# A nanobody against a RusA family endonuclease

This site posed a problem of mixed chemistry. Along one side ran a strand whose exposed backbone offered hydrogen bonds, beside it lay a hydrophobic patch, and next to that a helical stretch interspersed polar side chains with greasy ones. A binder had to cover the nonpolar surface without leaving the polar groups unpaired. The target was a RusA family crossover junction endodeoxyribonuclease from Roseobacteraceae, and the binder was a nanobody. Every structure and binding outcome here is a computed prediction, not a measurement.

Target sequence: MNDDVFHEVTLPLEFMVSGTPVSLQGSPKSKSAWKQEVRKAVHATVPEGAWLFEHKISVTIYDFPADTPAGDVDNIVKVILDAMNGTVYADDNQVARVAVQRFLPEEVANFTDPPNVVAKAMAIGDPPFVFIRVSDDPIGEAQ

Starting nanobody: EVQLVESGGGLVQAGGSLRLSCVASGIILSNVLIAWYRQPPGNERDWVATILGDIIGYADSVKGRFTVSRDNAKNTLYLQMNSLEPEDTATYYCWDSSSDIWGQGTLVTVSS

Computed backbone of the complex, before any changes:
């Protein structure tokens, strides 16, 4: 292993953050704590001092809560994006696409043919957690 | 272009060991969720193990016998297989979640 080599932030980047994502309407303390968890997960893969990706990006968020009810799924997006600003990318306006999906425990238990990445995140993750993918997909790759 | 190339398969007697390799290009293995699968003759692909960063999970059938590791400098994923049984006979594949690309596979045959 060569831990001394400076590493550019290279996409695609995928990582898992343990815990319940904090809503935009959460307290400042809870948002700050959650952002710290997101940043810790990033730095487990991307060394401090790596160059930030400066082109357009797409962010996919899969949310796996431990139980129901959970807050509205769209309310978790902004806090996660803010945590990655300055660690993965330099400016929020680089985010051209966001996809977010919540997988409730009872839905996961009844999945008969989930997408493979969802199935493997479930296989190694321990709810609650989120799985995050950052990619340099062009704007025209709407799926 | 993402490419994954498995190697290290072969014929081994029950109780033996093998180490498989998956060499990647076009992606950084430490950045993405990567998995080992296997396909027994005439059957579907079965999940074996997954690694994402420091998080590793194993199928129940291989826990305690198989170990995943990664050499970041070589961009290579390993599967150490110990205490092999005839039921471990399969073609072994690595799979990259970010590209949905599979390697071409490496055949492991465990004889009794």
């Amino acid at each position: 292993m060569n831990d001394d080599v400076f590493h550019e932030v290279t996409l695609p980047l995928e990582f898992m953050v343990s815990g319940t994502p904090v809503s935009l309407q959460g307290s400042p303390k809870s948002k700050s704590a959650w952002k710290q968890e997101v940043r810790k997960a990033v730095h487990a893969t991307v060394p401090e001092g790596a160059w930030l990706f400066e082109h357009k990006i797409s962010v996919t968020i899969y949310d796996f809560p431990a139980d129901t009810p959970a807050g509205d799924v769209d309310n978790i997006v902004k806090v996660i994006l803010d945590a990655m600003n300055g660690t993965v990318y330099a400016d929020d306006n680089q985010v051209a696409r966001v996809a977010v999906q919540r997988f409730l425990p009872e839905e996961v238990a009844n999945f008969t043919d989930p997408p493979n990445v969802v199935a493997k995140a479930m296989a190694i993750g321990d709810p609650p957690f989120v799985f995050i993918r950052v990619s340099d997909d062009p704007i025209g790759e709407a799926q | 272009e993402v490419q994954l190339v498995e190697s290290g398969g072969g014929l081994v007697q029950a109780g033996g060991s093998l180490r498989l390799s998956c060499v990647a290009s076009g992606i950084i293995l430490s950045n993405v969720l990567i998995a080992w699968y296997r396909q027994p003759p005439g059957n579907e692909r079965d999940w074996v193990a997954t690694i994402l960063g420091d998080i590793i999970g194993y199928a129940d059938s291989v826990k305690g016998r198989f170990t995943v590791s990664r050499d970041n400098a070589k961009n290579t994923l390993y599967l150490q297989m110990n205490s092999l049984e005839p039921e471990d006979t399969a073609t072994y594949y690595c799979w990259d979640s970010s590209s949905d690309i599979w390697g071409q596979g490496t055949l492991v045959t465990v004889s009794s």

Numbering is sequential along each chain, with no antibody scheme applied. In the starting model, CDR1 followed the target's strand around E14, CDR2 covered its M16 and I124, and CDR3 and the framework met the helical face carrying N116, V117 and K120. Each mutant was built on the best design so far, called the reference, and compared with it. All edits were in the nanobody.

## The hydrophobic patch and its neighbours

When V32T/I55F was introduced, the predicted complex was tighter. F55 lay against the target's M16 and I124, as the isoleucine had, and its broad ring may have covered them better. T32 kept the valine's contact with the target's P12 but gave up E14, and the nanobody's L33 lost touch with the target's F131. Neither edit could be credited alone, and both entered the reference.

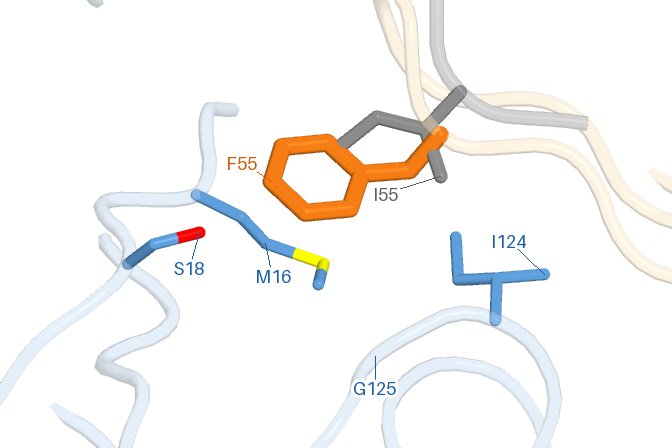
I55F beside the target's M16 and I124, with the old side chain gray, the new one orange and target residues blue. The close-ups each come from a single predicted structure, whose polar contacts are dashed; the text counts only contacts that most of the models share.

The binder bearing F55M/S97N was predicted to engage the target far less tightly than the reference. It could not be placed reliably, so there were no new contacts to inspect. A flexible chain had replaced the ring on the hydrophobic patch, and a larger amide had replaced a serine that hydrogen-bonded to the target's E14 and R133. Either change might have been responsible.

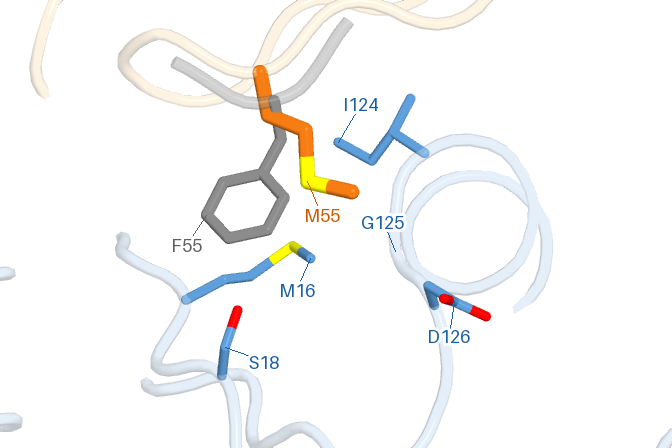
F55M overlaid on the reference pose, near the target's M16 and I124.

With S30R/L33V/S97Q, predicted affinity worsened sharply, and again no dependable binding mode emerged. The nanobody's S30 had only grazed the target's T45, but L33 had rested on K120 while its backbone bonded to E14. Valine might have fallen short of the lysine, and glutamine might have crowded the space that S97 had occupied.

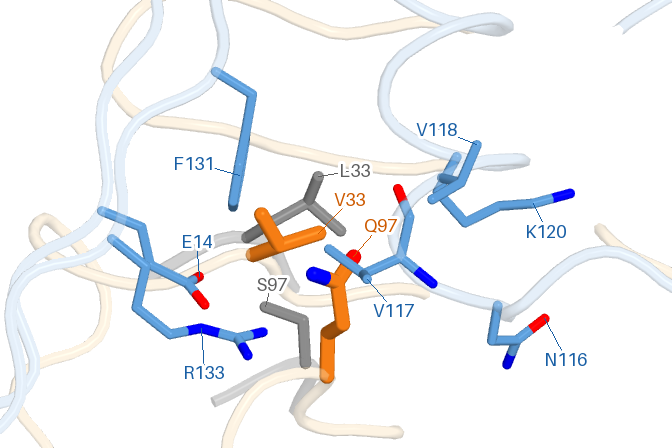
L33V and S97Q overlaid on the reference pose, among the target's E14, V117, K120 and R133.

Modelling T32S/F55E/I56T suggested much poorer binding, with the complex left uncertain. Serine removed a methyl group near the target's P12, and the nanobody's I56 had been peripheral. The likeliest culprit was E55, which offered a carboxylate to the nonpolar side chains of the target's M16 and I124.

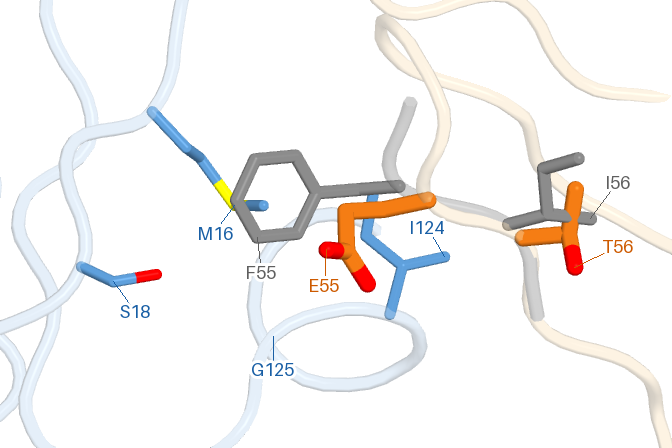
F55E and I56T near the target's M16 and I124.

## CDR1 at the strand, CDR3 at the helix

The N31H/W95E mutant was set against the reference, and its predicted binding was superior. Like the asparagine, H31 lay against the target's L13 and T45 and paired backbone to backbone with E14, although its other hydrogen bond moved from the backbone of T10 to that of P12. W95 had leaned on the target's N116 and V117, whereas E95 hydrogen-bonded to N116 and formed a salt bridge with K120. The nanobody's Y37 also switched its hydrogen bond from N116 to K120. A polar side chain plausibly suited this polar pair better, and both edits were carried forward.

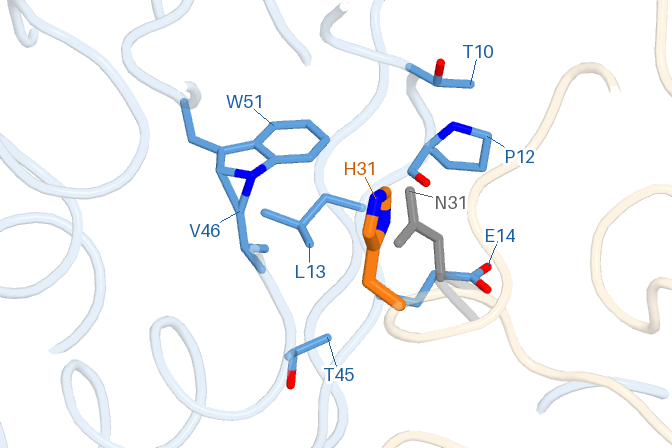
N31H among the target's P12, L13, E14 and T45.

After L33R/T50S/D100G, the binder was expected to hold the target more loosely than the reference, and it sat in a different pose. L33 had bonded through its backbone to the target's E14 and touched V117 and K120. R33 instead reached the backbone of M122 and G125 and made a salt bridge with D126. S50 traded contact with the target's K120 and I124 for a bond to the A123 backbone, while G100 lost the aspartate's bond to N116. The new polar contacts apparently did not repay what was abandoned.

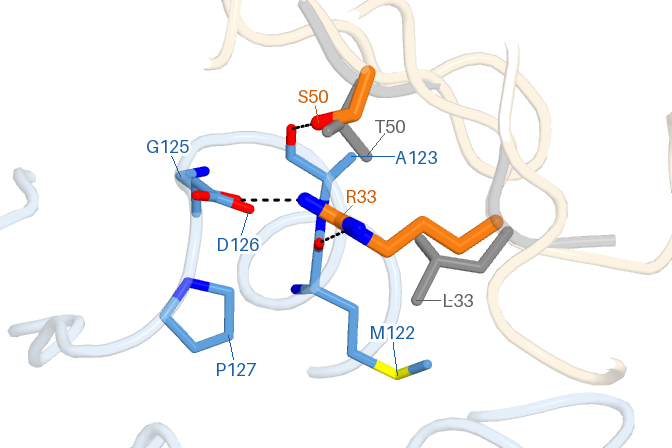
L33R and T50S near the target's M122, A123, G125 and D126, with the old binder overlaid on the new pose.

When H31Y/L33E/S98K was introduced, the modelled complex was far weaker and its geometry unresolved. Tyrosine added bulk where histidine had fitted against the target's L13 and T45. Glutamate replaced a nonpolar contact close to the acidic E14, and lysine displaced a serine that had bonded to both E14 and R133. The damage could not be apportioned.

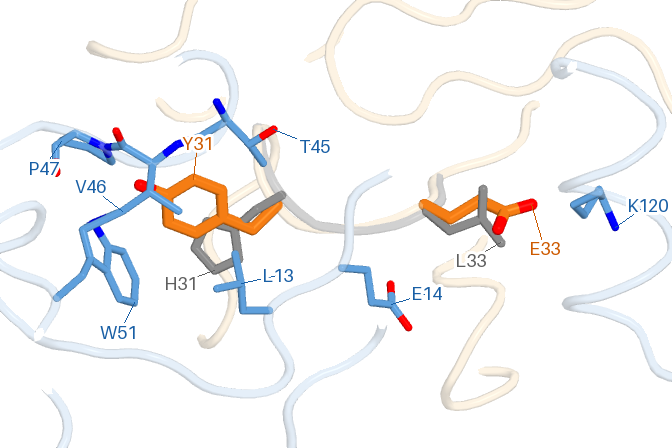
H31Y and L33E overlaid on the reference pose, near the target's L13, E14, T45 and K120.

The binder bearing H31R/E95W was predicted to engage the target less tightly than the reference. R31 preserved the contacts with the target's L13, T45 and E14, and bonded to the backbone of T10 in place of P12. The restored tryptophan returned to N116 and V117, but the glutamate's polar links were gone, as was the bond from the nanobody's Y37 to K120. This fitted a preference for E95, although the arginine may have contributed.

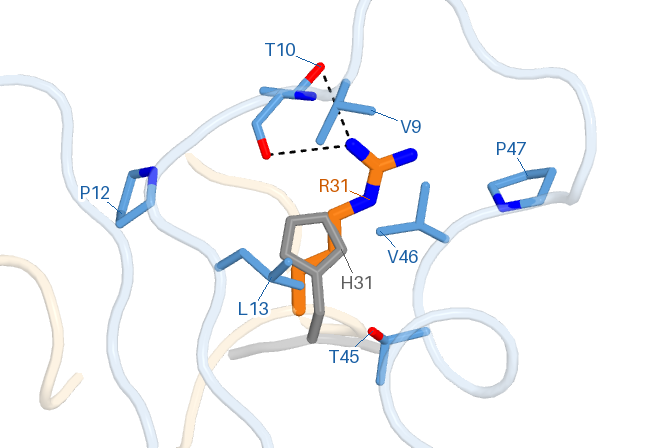
H31R near the target's T10, L13 and T45.

## Around the target's N116 and K120

For I56V/G57E/S97D, computed affinity fell steeply, and no trustworthy complex was obtained. The nanobody's I56 and G57 had only brushed the target around I124, while S97 had made a backbone hydrogen bond to N116. An aspartate there could have been repelled by the target's nearby E14, though giving G57 a charged side chain might equally have disturbed CDR2.

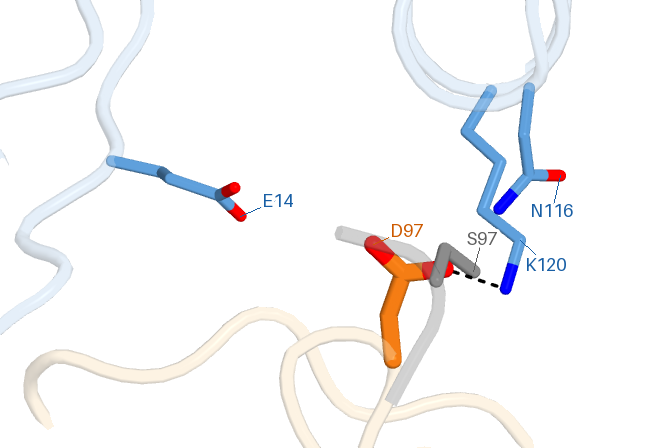
S97D among the target's E14, N116 and K120.

Modelling I51L/E95N suggested far poorer binding, without a settled orientation. The nanobody's I51 had scarcely met the target, so any effect of leucine was probably on the loop itself. Asparagine was shorter than E95 and neutral, unable to keep the salt bridge to the target's K120 and perhaps out of reach of N116.

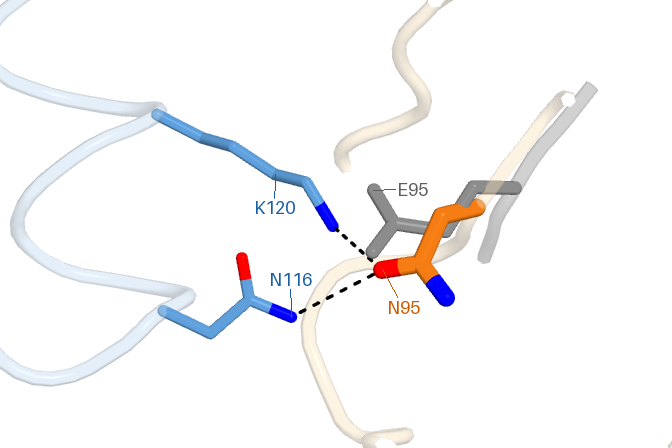
E95N beside the target's N116 and K120.

The I28R/A35P/E95R mutant was compared with the reference and predicted to be greatly inferior, with no credible placement. R95 would have presented a positive charge to the target's K120. But R28 also replaced a hydrophobic contact with the target's T10, and proline at 35 risked distorting a nanobody strand, so charge repulsion was only one candidate.

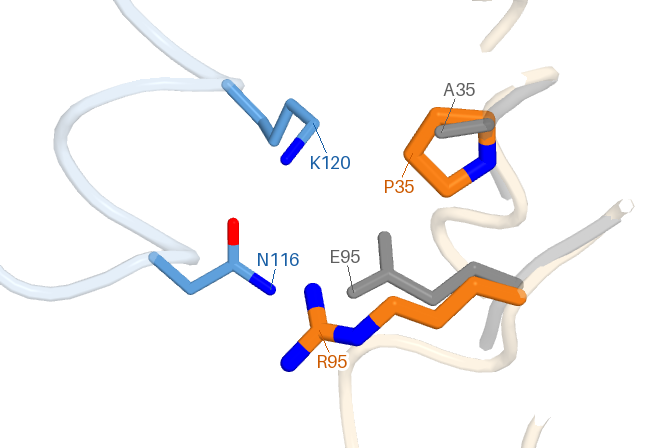
E95R and A35P overlaid on the reference pose, near the target's N116 and K120.

## The CDR2 face and the CDR1 rim

After G26N/G57S/D100S, the binder was expected to grip more loosely than the reference. Position 26 stayed clear of the target. S57 gained a hydrogen bond to the target's A123 backbone and a closer contact with I124, but S100 lost the aspartate's bond to N116. The links from H31 to the target's P12 and from E95 to K120 also disappeared. The gain at the edge seemed insufficient to offset these losses.

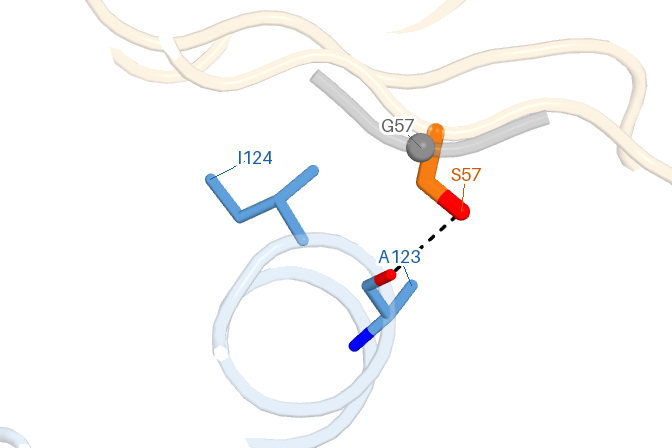
G57S beside the target's A123 and I124.

When I27F/L52M was introduced, the predicted complex was much weaker and could not be positioned with confidence. The nanobody's I27 had made no lasting contact, whereas L52 had nestled among the target's E14, F15, M16 and F131. Methionine may have filled that spot less well than branched leucine, although an indirect effect of F27 remained possible.

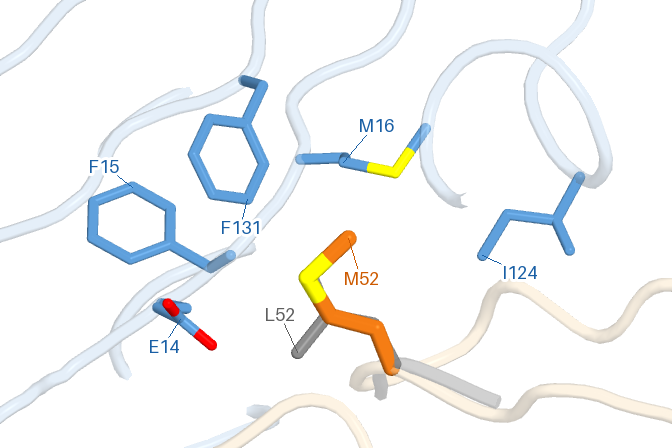
L52M among the target's E14, F15, M16 and F131.

The binder bearing I27F/H31R/E95L was predicted to engage far less tightly than the reference. F27 remained off the interface. R31 retained the target's L13, T45 and E14 but lost the histidine's bond to P12. L95 merely skimmed K120, and the backbone bond from the nanobody's S97 to N116 vanished. Leucine seemingly supplied neither glutamate's polar pairing nor tryptophan's broad contact.

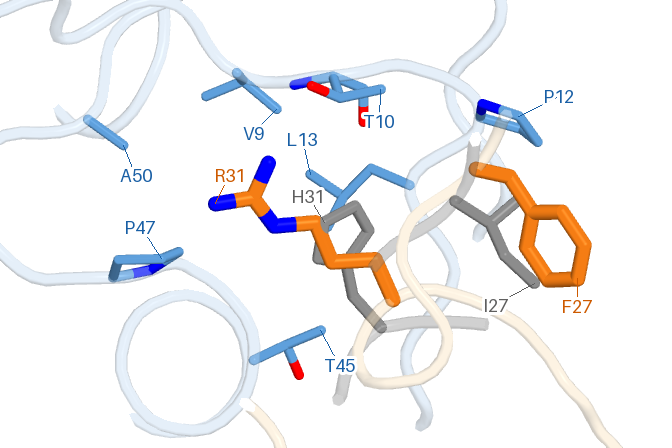
H31R and I27F, with the target's T10, P12, L13 and T45.

With T50A/I56T/S97T, predicted affinity improved. S97 had offered a backbone bond to the target's N116, whereas T97 fitted against N116, V117 and K120, suggesting that its extra methyl group filled useful space. A50 drew back from the target's K120 and I124, and T56 stayed marginal. The nanobody's L33 shifted from V117 to I124, and Y37 regained its bond to N116. E95 lost its salt bridge, so that interaction was evidently dispensable in this setting. All three edits joined the reference.

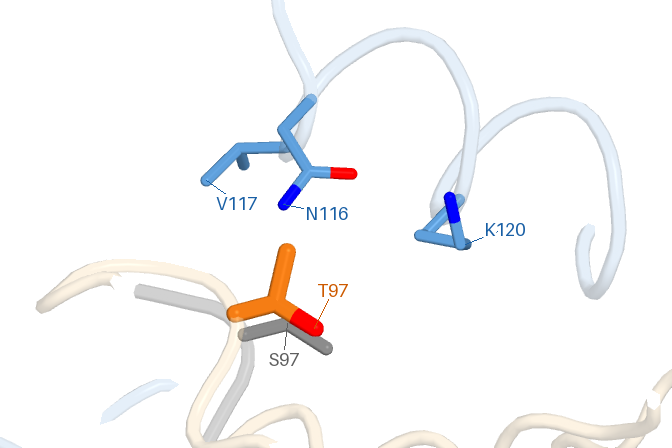
S97T against the target's N116, V117 and K120.

Modelling H31R/A50T/T97S suggested poorer binding. R31 added a hydrogen bond to the target's T45 backbone but lost the histidine's close fit against T10. T50 recovered its contacts with K120 and I124, while S97 gave up the threonine's packing for the old backbone bond to N116. The bond from the nanobody's Y37 to N116 was lost too. The result supported A50 and T97 as a pair, but could not separate them from the edit at 31.

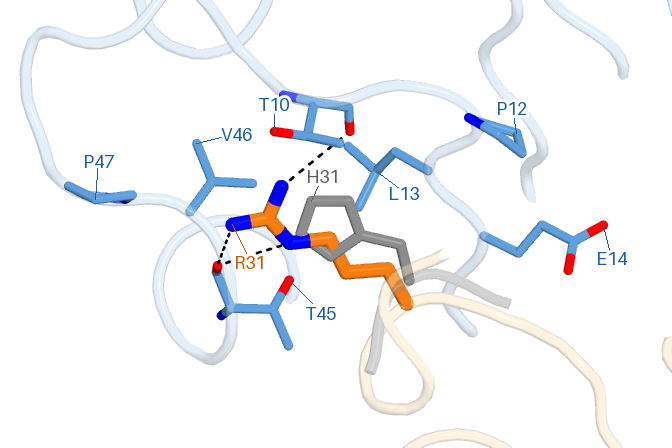
H31R near the target's T10, L13, E14 and T45.

## The interface as a whole

The best design carried N31H/V32T/T50A/I55F/I56T/W95E/S97T. It was predicted to bind far better than the starting nanobody, with a confidently modelled interface.

Final nanobody: EVQLVESGGGLVQAGGSLRLSCVASGIILSHTLIAWYRQPPGNERDWVAAILGDFTGYADSVKGRFTVSRDNAKNTLYLQMNSLEPEDTATYYCEDTSSDIWGQGTLVTVSS

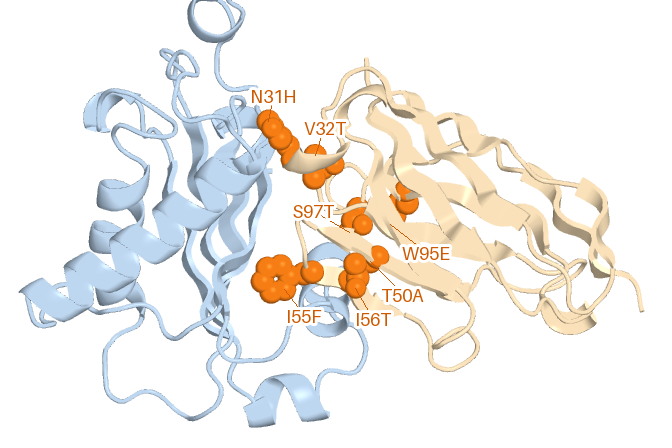
The final complex, with the target pale blue, the binder pale orange and side chains that differ from the start as orange spheres.

No edit was tested alone, so the preferences remained inferences. Along the target's strand, the predictions favored backbone hydrogen bonds from the nanobody's 31 and 33 to E14, with histidine at 31, leucine at 33 and I28 beside the target's T10. The hydrophobic surface formed by the target's F15, M16, I124 and F131 was best served by L52 and F55. At the helix, they favored glutamate at 95 bonded to the target's N116, a compact threonine at 97, and framework Y37 and W47 against K120, with room for a small side chain at 50. The nanobody's S98 supplied a further hydrogen bond to the target's E14.

The predictions disfavored mutants with charge at 33 or 55, methionine at 52 or 55, arginine or tyrosine at 31, an amide or acid at 97, or a replacement for E95 or D100. Extra hydrogen bonds at the rim did not rescue designs that disturbed the central contacts.